# Mutational analysis of a minibinder against LptC

Target, the LPS export ABC transporter periplasmic protein LptC from a Flavobacteriales bacterium: MRILLFLSILLYSCANDPAAVKEFIETGNSPIERINEAEILHTENGLLKVKVIANTIERFKDIQPRLVFSNGIEVIFYNDSGAVTSSLKALNAGIDEINNIMTASDSVVLTSSEGKRLETEELIWNENKNKIYTNKRVVITTNKEVIEGEGFESNPDFSQYSISKIQGTFDFKTPAD

Starting binder, 68 residues: QIFFNPLTLLRVKNPENYPKILEFFEMQLNYYKSEGFSEEELQIFREYQKTGSPELLEKVKELWKRIQ

The predicted pose of the binder on its target:
């Protein structure tokens, strides 16, 4: 009697949803396309404005985000003179194509050509708003100080930024020489 | 709109991956076809993707306004 009930429970669990298991294997987690060592070049008025260097790009059919970057990504921003203004590096990123939002994650670093450096676990680039931001903890290093805080917002060239809640600062005495 | 628009050029470092880039781009063109672009108009997008020509860029910009 107890053995029969136990077997019935196991059979229901094992055969409960075979169609869902098949669908999960066939569609949910497999990319429909993978490209290695790719670049994405975006120009405006004949000038390169953004370059994305990605070690792996994967496209998915039925999940969001449909476009996923992995194994390292770098986004390079340029000014109208063709000079690099800032660079964003991360291990992974996902693209929300509907809202034109990139979410970069894992070991995220934003640097300016003037030497500012931001480190965080997640950084969001909203193309429509022309903003880069996060609600996560950030560490910002400049030639004068290290700032720890929570929340960050900047323009893509990292020339103007704000920190929502400053939690600590460490001032360098002067540049070392 | 940097991703999945005809103004953005896709390139690969390794030439062996060029067929995959073209296949990726053709899937994007199938979406544009469903939005009402003719094959002649799609060929303008293909030629811009191949060459990056400034002259074709202006044609692509005008065509793309139709969807925005």
């Amino acid at each position: 009697m107890r053995i029969l009930l136990f077997l019935s429970i196991l059979l229901y669990s094992c055969a409960n949803d075979p169609a869902a298991v098949k669908e999960f294997i066939e569609t949910g987690n497999s990319p429909i396309e993978r490209i290695n060592e790719a670049e994405i070049l975006h120009t405006e008025n004949g000038l390169l404005k953004v370059k994305v260097i990605a070690n792996t790009i994967e496209r998915f059919k039925d999940i969001q985000p449909r476009l996923v970057f992995s194994n390292g990504i770098e986004v390079i921003f340029y000014n109208d003179s063709g000079a690099v203004t800032s660079s964003l590096k991360a291990l992974n990123a996902g693209i929300d194509e509907i809202n034109n939002i990139m979410t970069a994650s894992d070991s995220v670093v934003l640097t300016s050509s003037e030497g500012k450096r931001l480190e965080t676990e997640e950084l969001i680039w909203n193309e429509n708003k022309n903003k880069i931001y996060t609600n996560k903890r950030v560490v910002i290093t400049t030639n004068k100080e290290v700032i720890e805080g929570e929340g960050f917002e900047s323009n893509p060239d990292f020339s103007q930024y704000s920190i929502s809640k400053i939690q600590g600062t460490f001032d360098f005495k002067t540049p070392a020489d | 709109q940097i991703f999945f628009n005809p103004l953005t050029l896709l390139r690969v470092k390794n030439p062996e991956n060029y067929p995959k880039i073209l296949e990726f781009f053709e899937m994007q063109l199938n979406y544009y076809k469903s939005e009402g672009f003719s094959e002649e108009e799609l060929q303008i997008f293909r030629e811009y993707q191949k060459t990056g020509s400034p002259e074709l860029l202006e044609k692509v910009k005008e065509l793309w306004k139709r969807i925005q």

The site lay mainly on the target's β-strands. In the starting model, binder L9, R11 and K13 formed backbone hydrogen bonds with target L41, E39 and E37. The binder's N-terminal loop rested on a largely hydrophobic patch, and its first helix covered target E33, I35 and R59.

All structures and outcomes were computed, and none was tested experimentally. Each trial was built on and compared with the best design so far, called the reference.

## Trial 1: L10H/V12N

With L10H/V12N applied, predicted binding fell sharply. Binder strand residues L10 and V12 had packed against target I40 and A38, whereas the variant could not be placed reliably. Polar side chains may have suited these nonpolar partners poorly, but the two mutations were not separated.

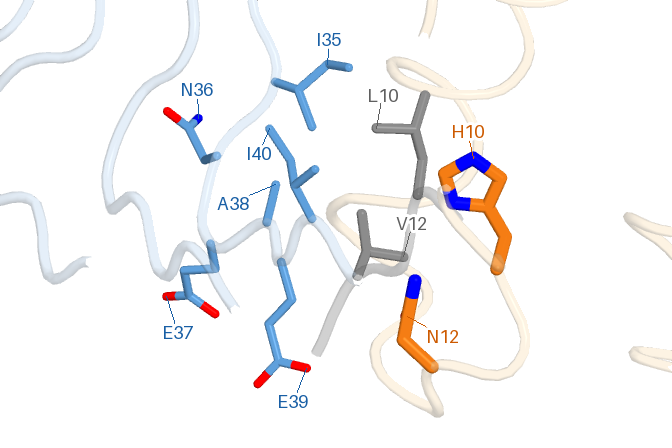
L10H/V12N overlaid on the reference pose beside target I35 to I40, with old side chains gray, new ones orange and target residues blue. These views use one predicted model apiece and draw its polar contacts as dashes; the description keeps to bonds found in a majority of the models.

## Trial 2: F3H/K20R

The F3H/K20R variant showed much poorer predicted binding. Binder F3 had sat among target I40, V52, L67, F69, I95 and M102, while K20, in the first helix, lay against I35. No dependable binding mode remained. Histidine is a polar occupant for such a hydrophobic patch, although K20R may also have contributed.

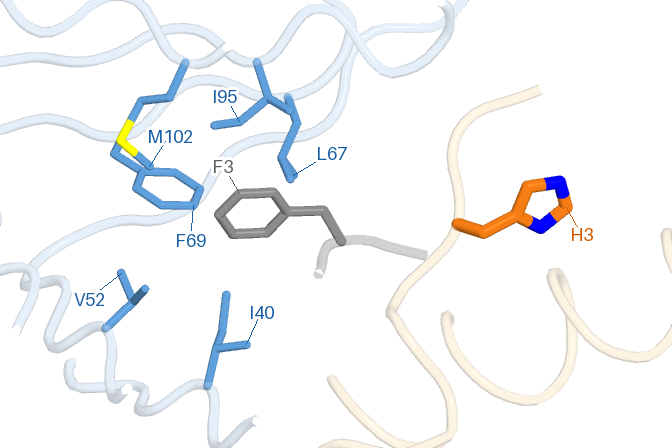
F3H overlaid on the reference pose, with target I40, V52, L67, F69, I95 and M102.

## Trial 3: L10I/F24V

The L10I/F24V mutant looked like a large step backward in the predictions. Binder L10 had contacted target I40, and the helical F24 had spanned E33, I35, R59 and L67. The variant's placement was uncertain. Valine has less reach than phenylalanine and favors helices less, a plausible cost that could not be distinguished from that of L10I.

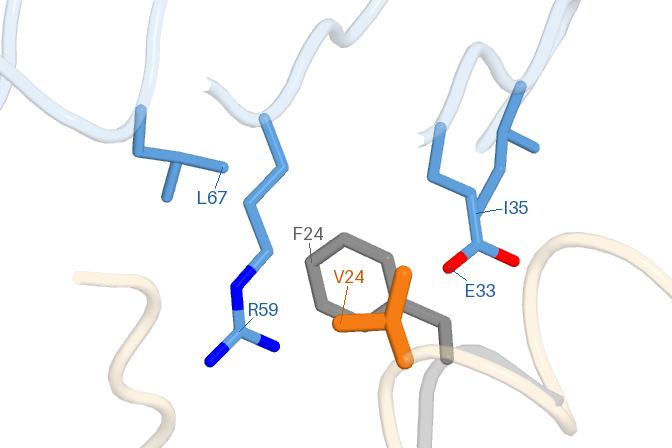
F24V overlaid on the reference pose, with target E33, I35, R59 and L67.

## Trial 4: I2G/V12P

Taken together, I2G/V12P appeared to favor binding in the model, and the variant became the reference. Binder I2 had packed against target H42, V50, W125 and E127 and made a backbone hydrogen bond to E127; G2 only grazed H42, N100 and E127. P12 brushed E37 and A38, where V12 had rested firmly on A38.

Elsewhere, binder L10 and K13 gained packing on target I35 and E37, while Q1 lost its contacts and F3 left I40. Glycine may have freed the terminal loop and proline stiffened the strand's end, but neither was tested alone.

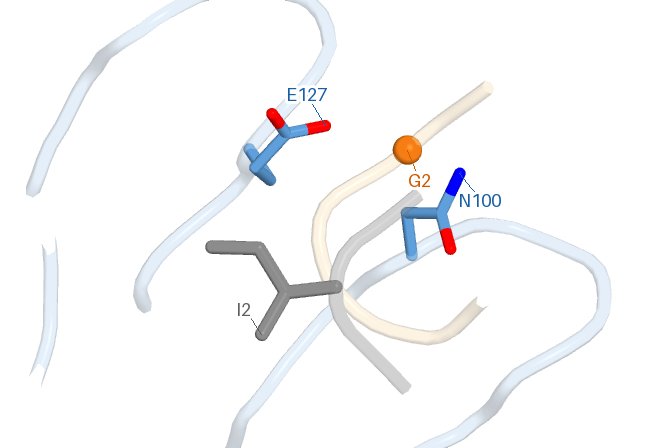
I2G near target N100 and E127, with the previous binder overlaid on the new pose.

## Trial 5: L9Y

Applied to this reference, L9Y was predicted to be strongly detrimental. Binder L9 had both paired with the backbone of target L41 and packed against it. With tyrosine, no reliable complex emerged, perhaps because the larger ring fitted poorly beside the paired strands.

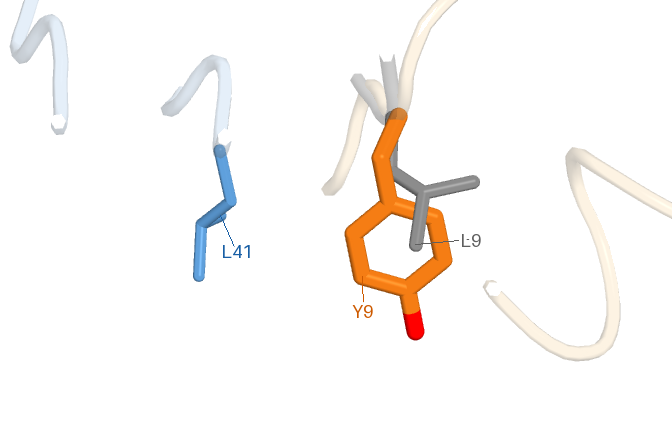
L9Y beside target L41.

## Trial 6: W64F

When W64F was introduced, predicted binding went down. Neither residue at this position in the binder's third helix made persistent target contact, so the interface did not explain the result. The smaller ring may have altered the binder's internal packing.

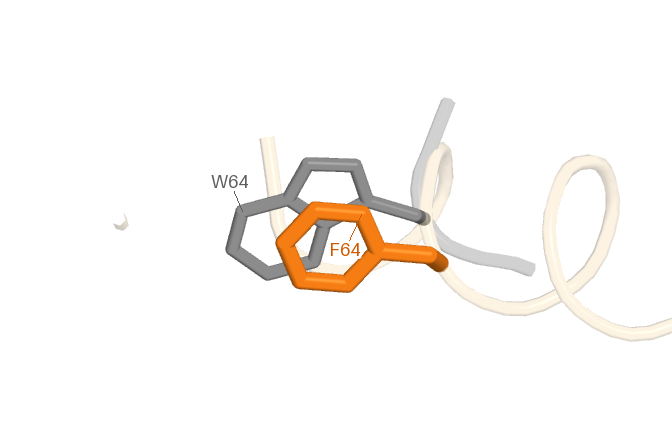
W64F, with no target residue close enough to be drawn.

## Trial 7: L9I

The L9I variant showed poorer predicted binding. Binder I9 kept the backbone hydrogen bond to target L41 but lost leucine's packing against it. Together with L9Y, this suggested that the position depended on leucine's shape as well as its hydrophobicity.

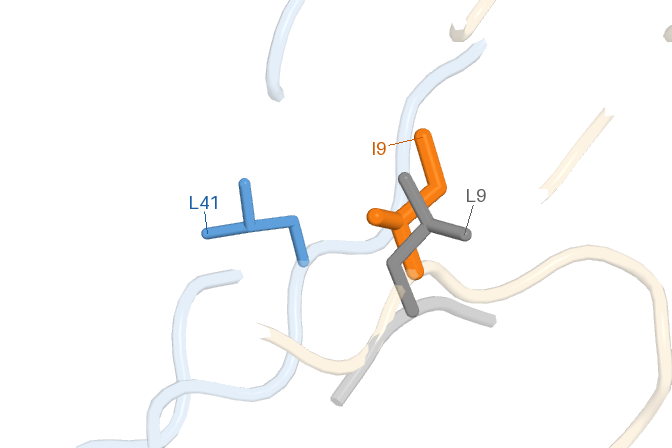
L9I beside target L41.

## Trial 8: K13E

In the model, the K13E mutant looked like a setback. Binder K13, in the loop after the strand, had packed against target E37 and bonded to its backbone; E13 held no lasting contact. The binder shifted, losing the R11 backbone bond to target E39 and the packing of L10 on I35 and F24 on R59. Repulsion between E13 and target E37 was a likely cause.

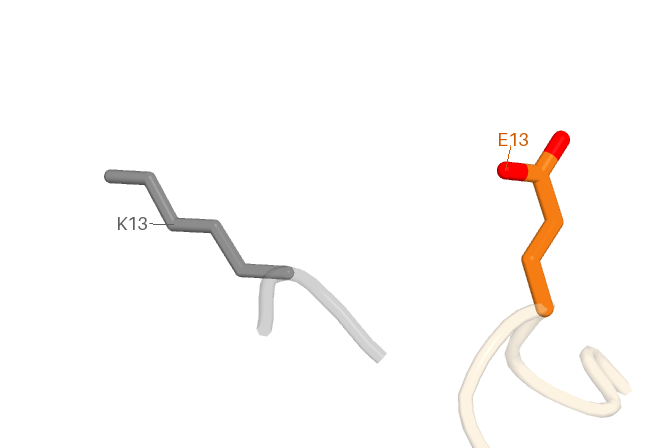
K13E, with the previous binder overlaid on the new pose and no target residue close enough to be drawn.

## Trial 9: E23N

On its own, E23N appeared to favor predicted binding and was carried forward. Binder E23, in the first helix, had made only marginal contact with target E33, whereas N23 packed against it and formed a hydrogen bond. Binder K20 gained packing on E33 and a hydrogen bond to the R34 backbone, and N17 gained packing on I35 as L10 lost it. Replacing a like charge with a neutral hydrogen-bond donor probably let the helix settle against the target.

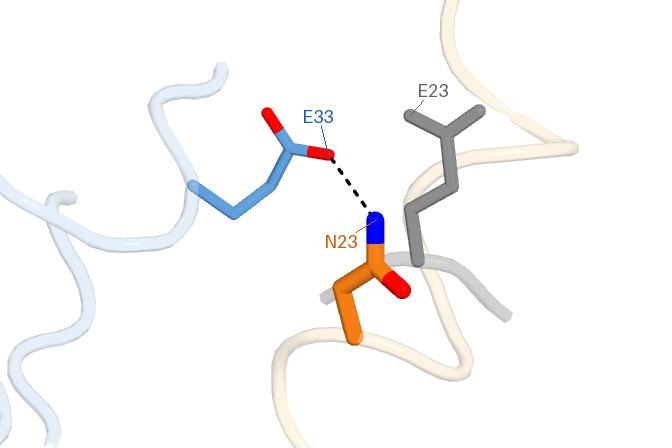
E23N beside target E33.

## Trial 10: N14H

N14H was predicted to be highly detrimental to binding. Binder loop residue N14 had only skimmed target E37, yet the variant had no well-defined placement. So light a contact did not explain the loss; asparagine may have supported the loop's conformation.

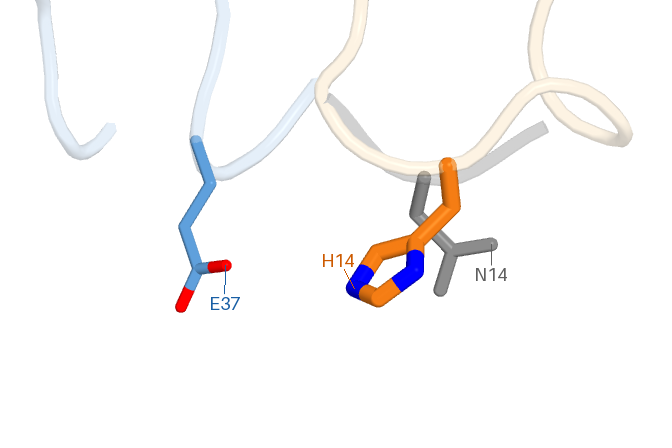
N14H near target E37.

## Trial 11: I21L

With I21L applied, predicted binding dropped steeply. Binder I21 had touched target I35 in the starting design but had no consistent contact in the reference. The variant could not be docked with confidence, possibly because leucine changed how the first helix packed within the binder.

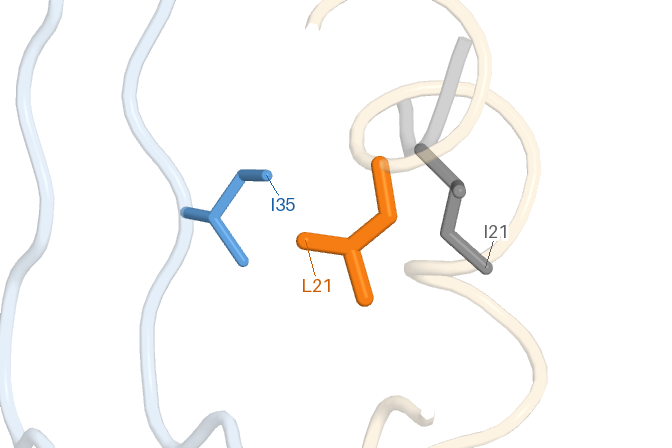
I21L near target I35.

## Trial 12: P12E

The P12E variant showed far poorer predicted binding. In the current reference, binder P12 packed against target I35; glutamate gave no reliable arrangement. It removed proline's backbone constraint and put a negative charge near hydrophobic I35 and acidic E37, either of which could have mattered.

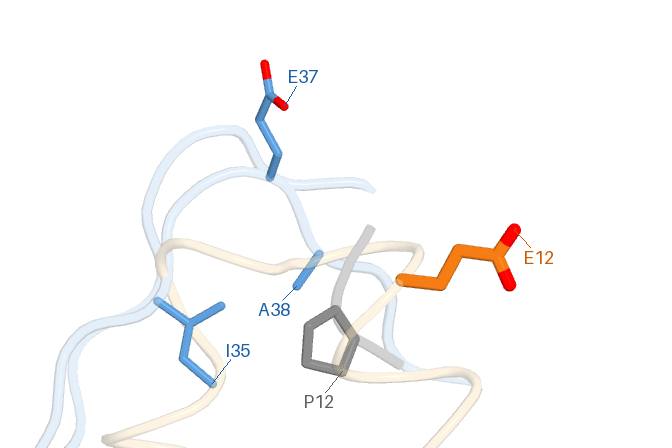
P12E overlaid on the reference pose, with target I35, E37 and A38.

## Trial 13: L7F

The L7F mutant looked like an improvement in the predictions and became the reference. Binder L7, just before the strand, had made glancing contact with target L41 and T43, whereas F7 hydrogen-bonded to T43 through its backbone. Binder G2 gained a backbone bond to target E127 and K20 a salt bridge with E33, while F4 lost packing on I40 and T8 on H42. The ring may have acted indirectly, positioning the backbone to extend the strand pairing.

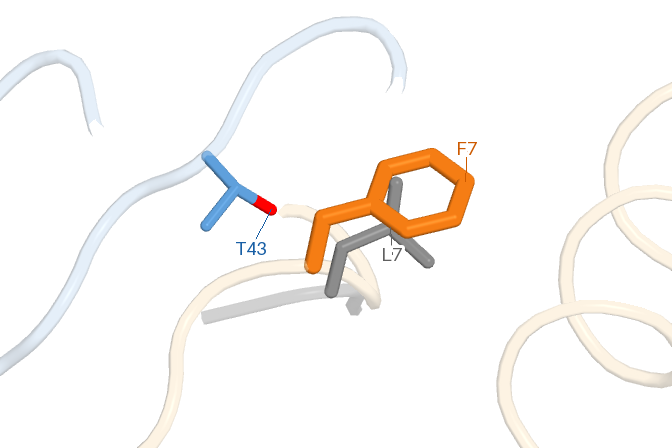
L7F beside target T43.

## Trial 14: F3D/E26L

In combination, F3D/E26L appeared to disfavor binding strongly in the model. Binder F3 had by then packed against target I95, N100, I101, M102, W125 and E127, with a backbone bond to N100. D3 instead formed a salt bridge with R59, and position 26 had no stable target contact before or after.

The binder shifted: L10 gained packing on target I35 and R11 a salt bridge with E39, but G2 lost its bond to E127, and P12 and K20 lost packing on I35 and E33. Removing the aromatic anchor was the likelier cause, though it was not isolated.

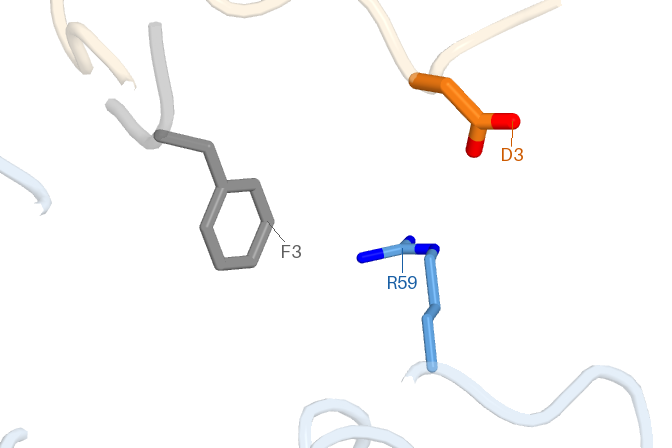
F3D with target R59, with the previous binder overlaid on the new pose.

## Trial 15: P12L

Applied to this reference, P12L was predicted to be markedly detrimental. Binder L12 kept proline's packing on target I35 and added A38, and L9 gained packing on L41. However, the first helix lost the contacts of N17 with I35 and F24 with R59, along with the K20 salt bridge to E33. Since both glutamate and leucine fared badly, proline's compact, constrained shape probably mattered more than added hydrophobic surface.

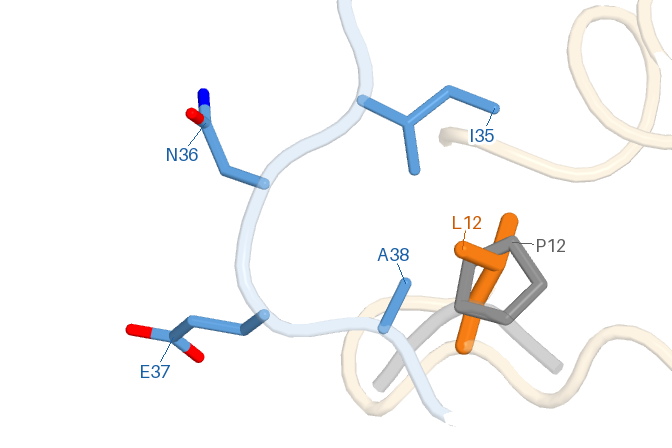
P12L beside target I35, N36, E37 and A38.

## Final design

The best design came from trial 13 and carried I2G/L7F/V12P/E23N. Its predicted binding was far better than that of the starting binder, and its interface was modelled with confidence.

Final sequence: QGFFNPFTLLRPKNPENYPKILNFFEMQLNYYKSEGFSEEELQIFREYQKTGSPELLEKVKELWKRIQ

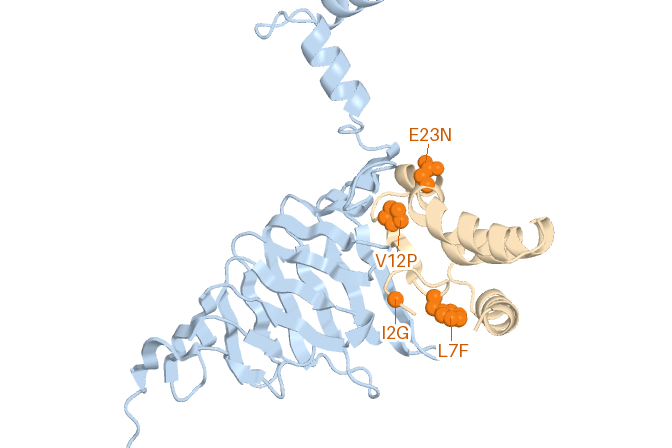
The final complex, with the target pale blue, the binder pale orange and side chains that differ from the start as orange spheres.

## What the target wants from a binder

The predictions favored a binder strand paired along target E37 to T43 through the backbones of F7, L9, R11 and K13. Along it, they preferred phenylalanine at binder position 7, leucine at 9, proline at 12 against target I35, and lysine at 13 opposite E37.

Binder F3 covered the patch around target I95, M102 and W125, and F24 covered I35, I57, R59 and L67. Large aromatics seemed suitable at both, although each was replaced only in double mutants. Target E33 was best matched by a neutral donor at binder position 23, with K20 supplying a positive charge.

The predictions argued against acidic residues facing target E33 or E37, tyrosine or isoleucine at binder position 9, and glutamate or leucine at 12. They also favored retaining binder N14, I21 and W64, where substitutions lowered predicted binding despite little or no target contact.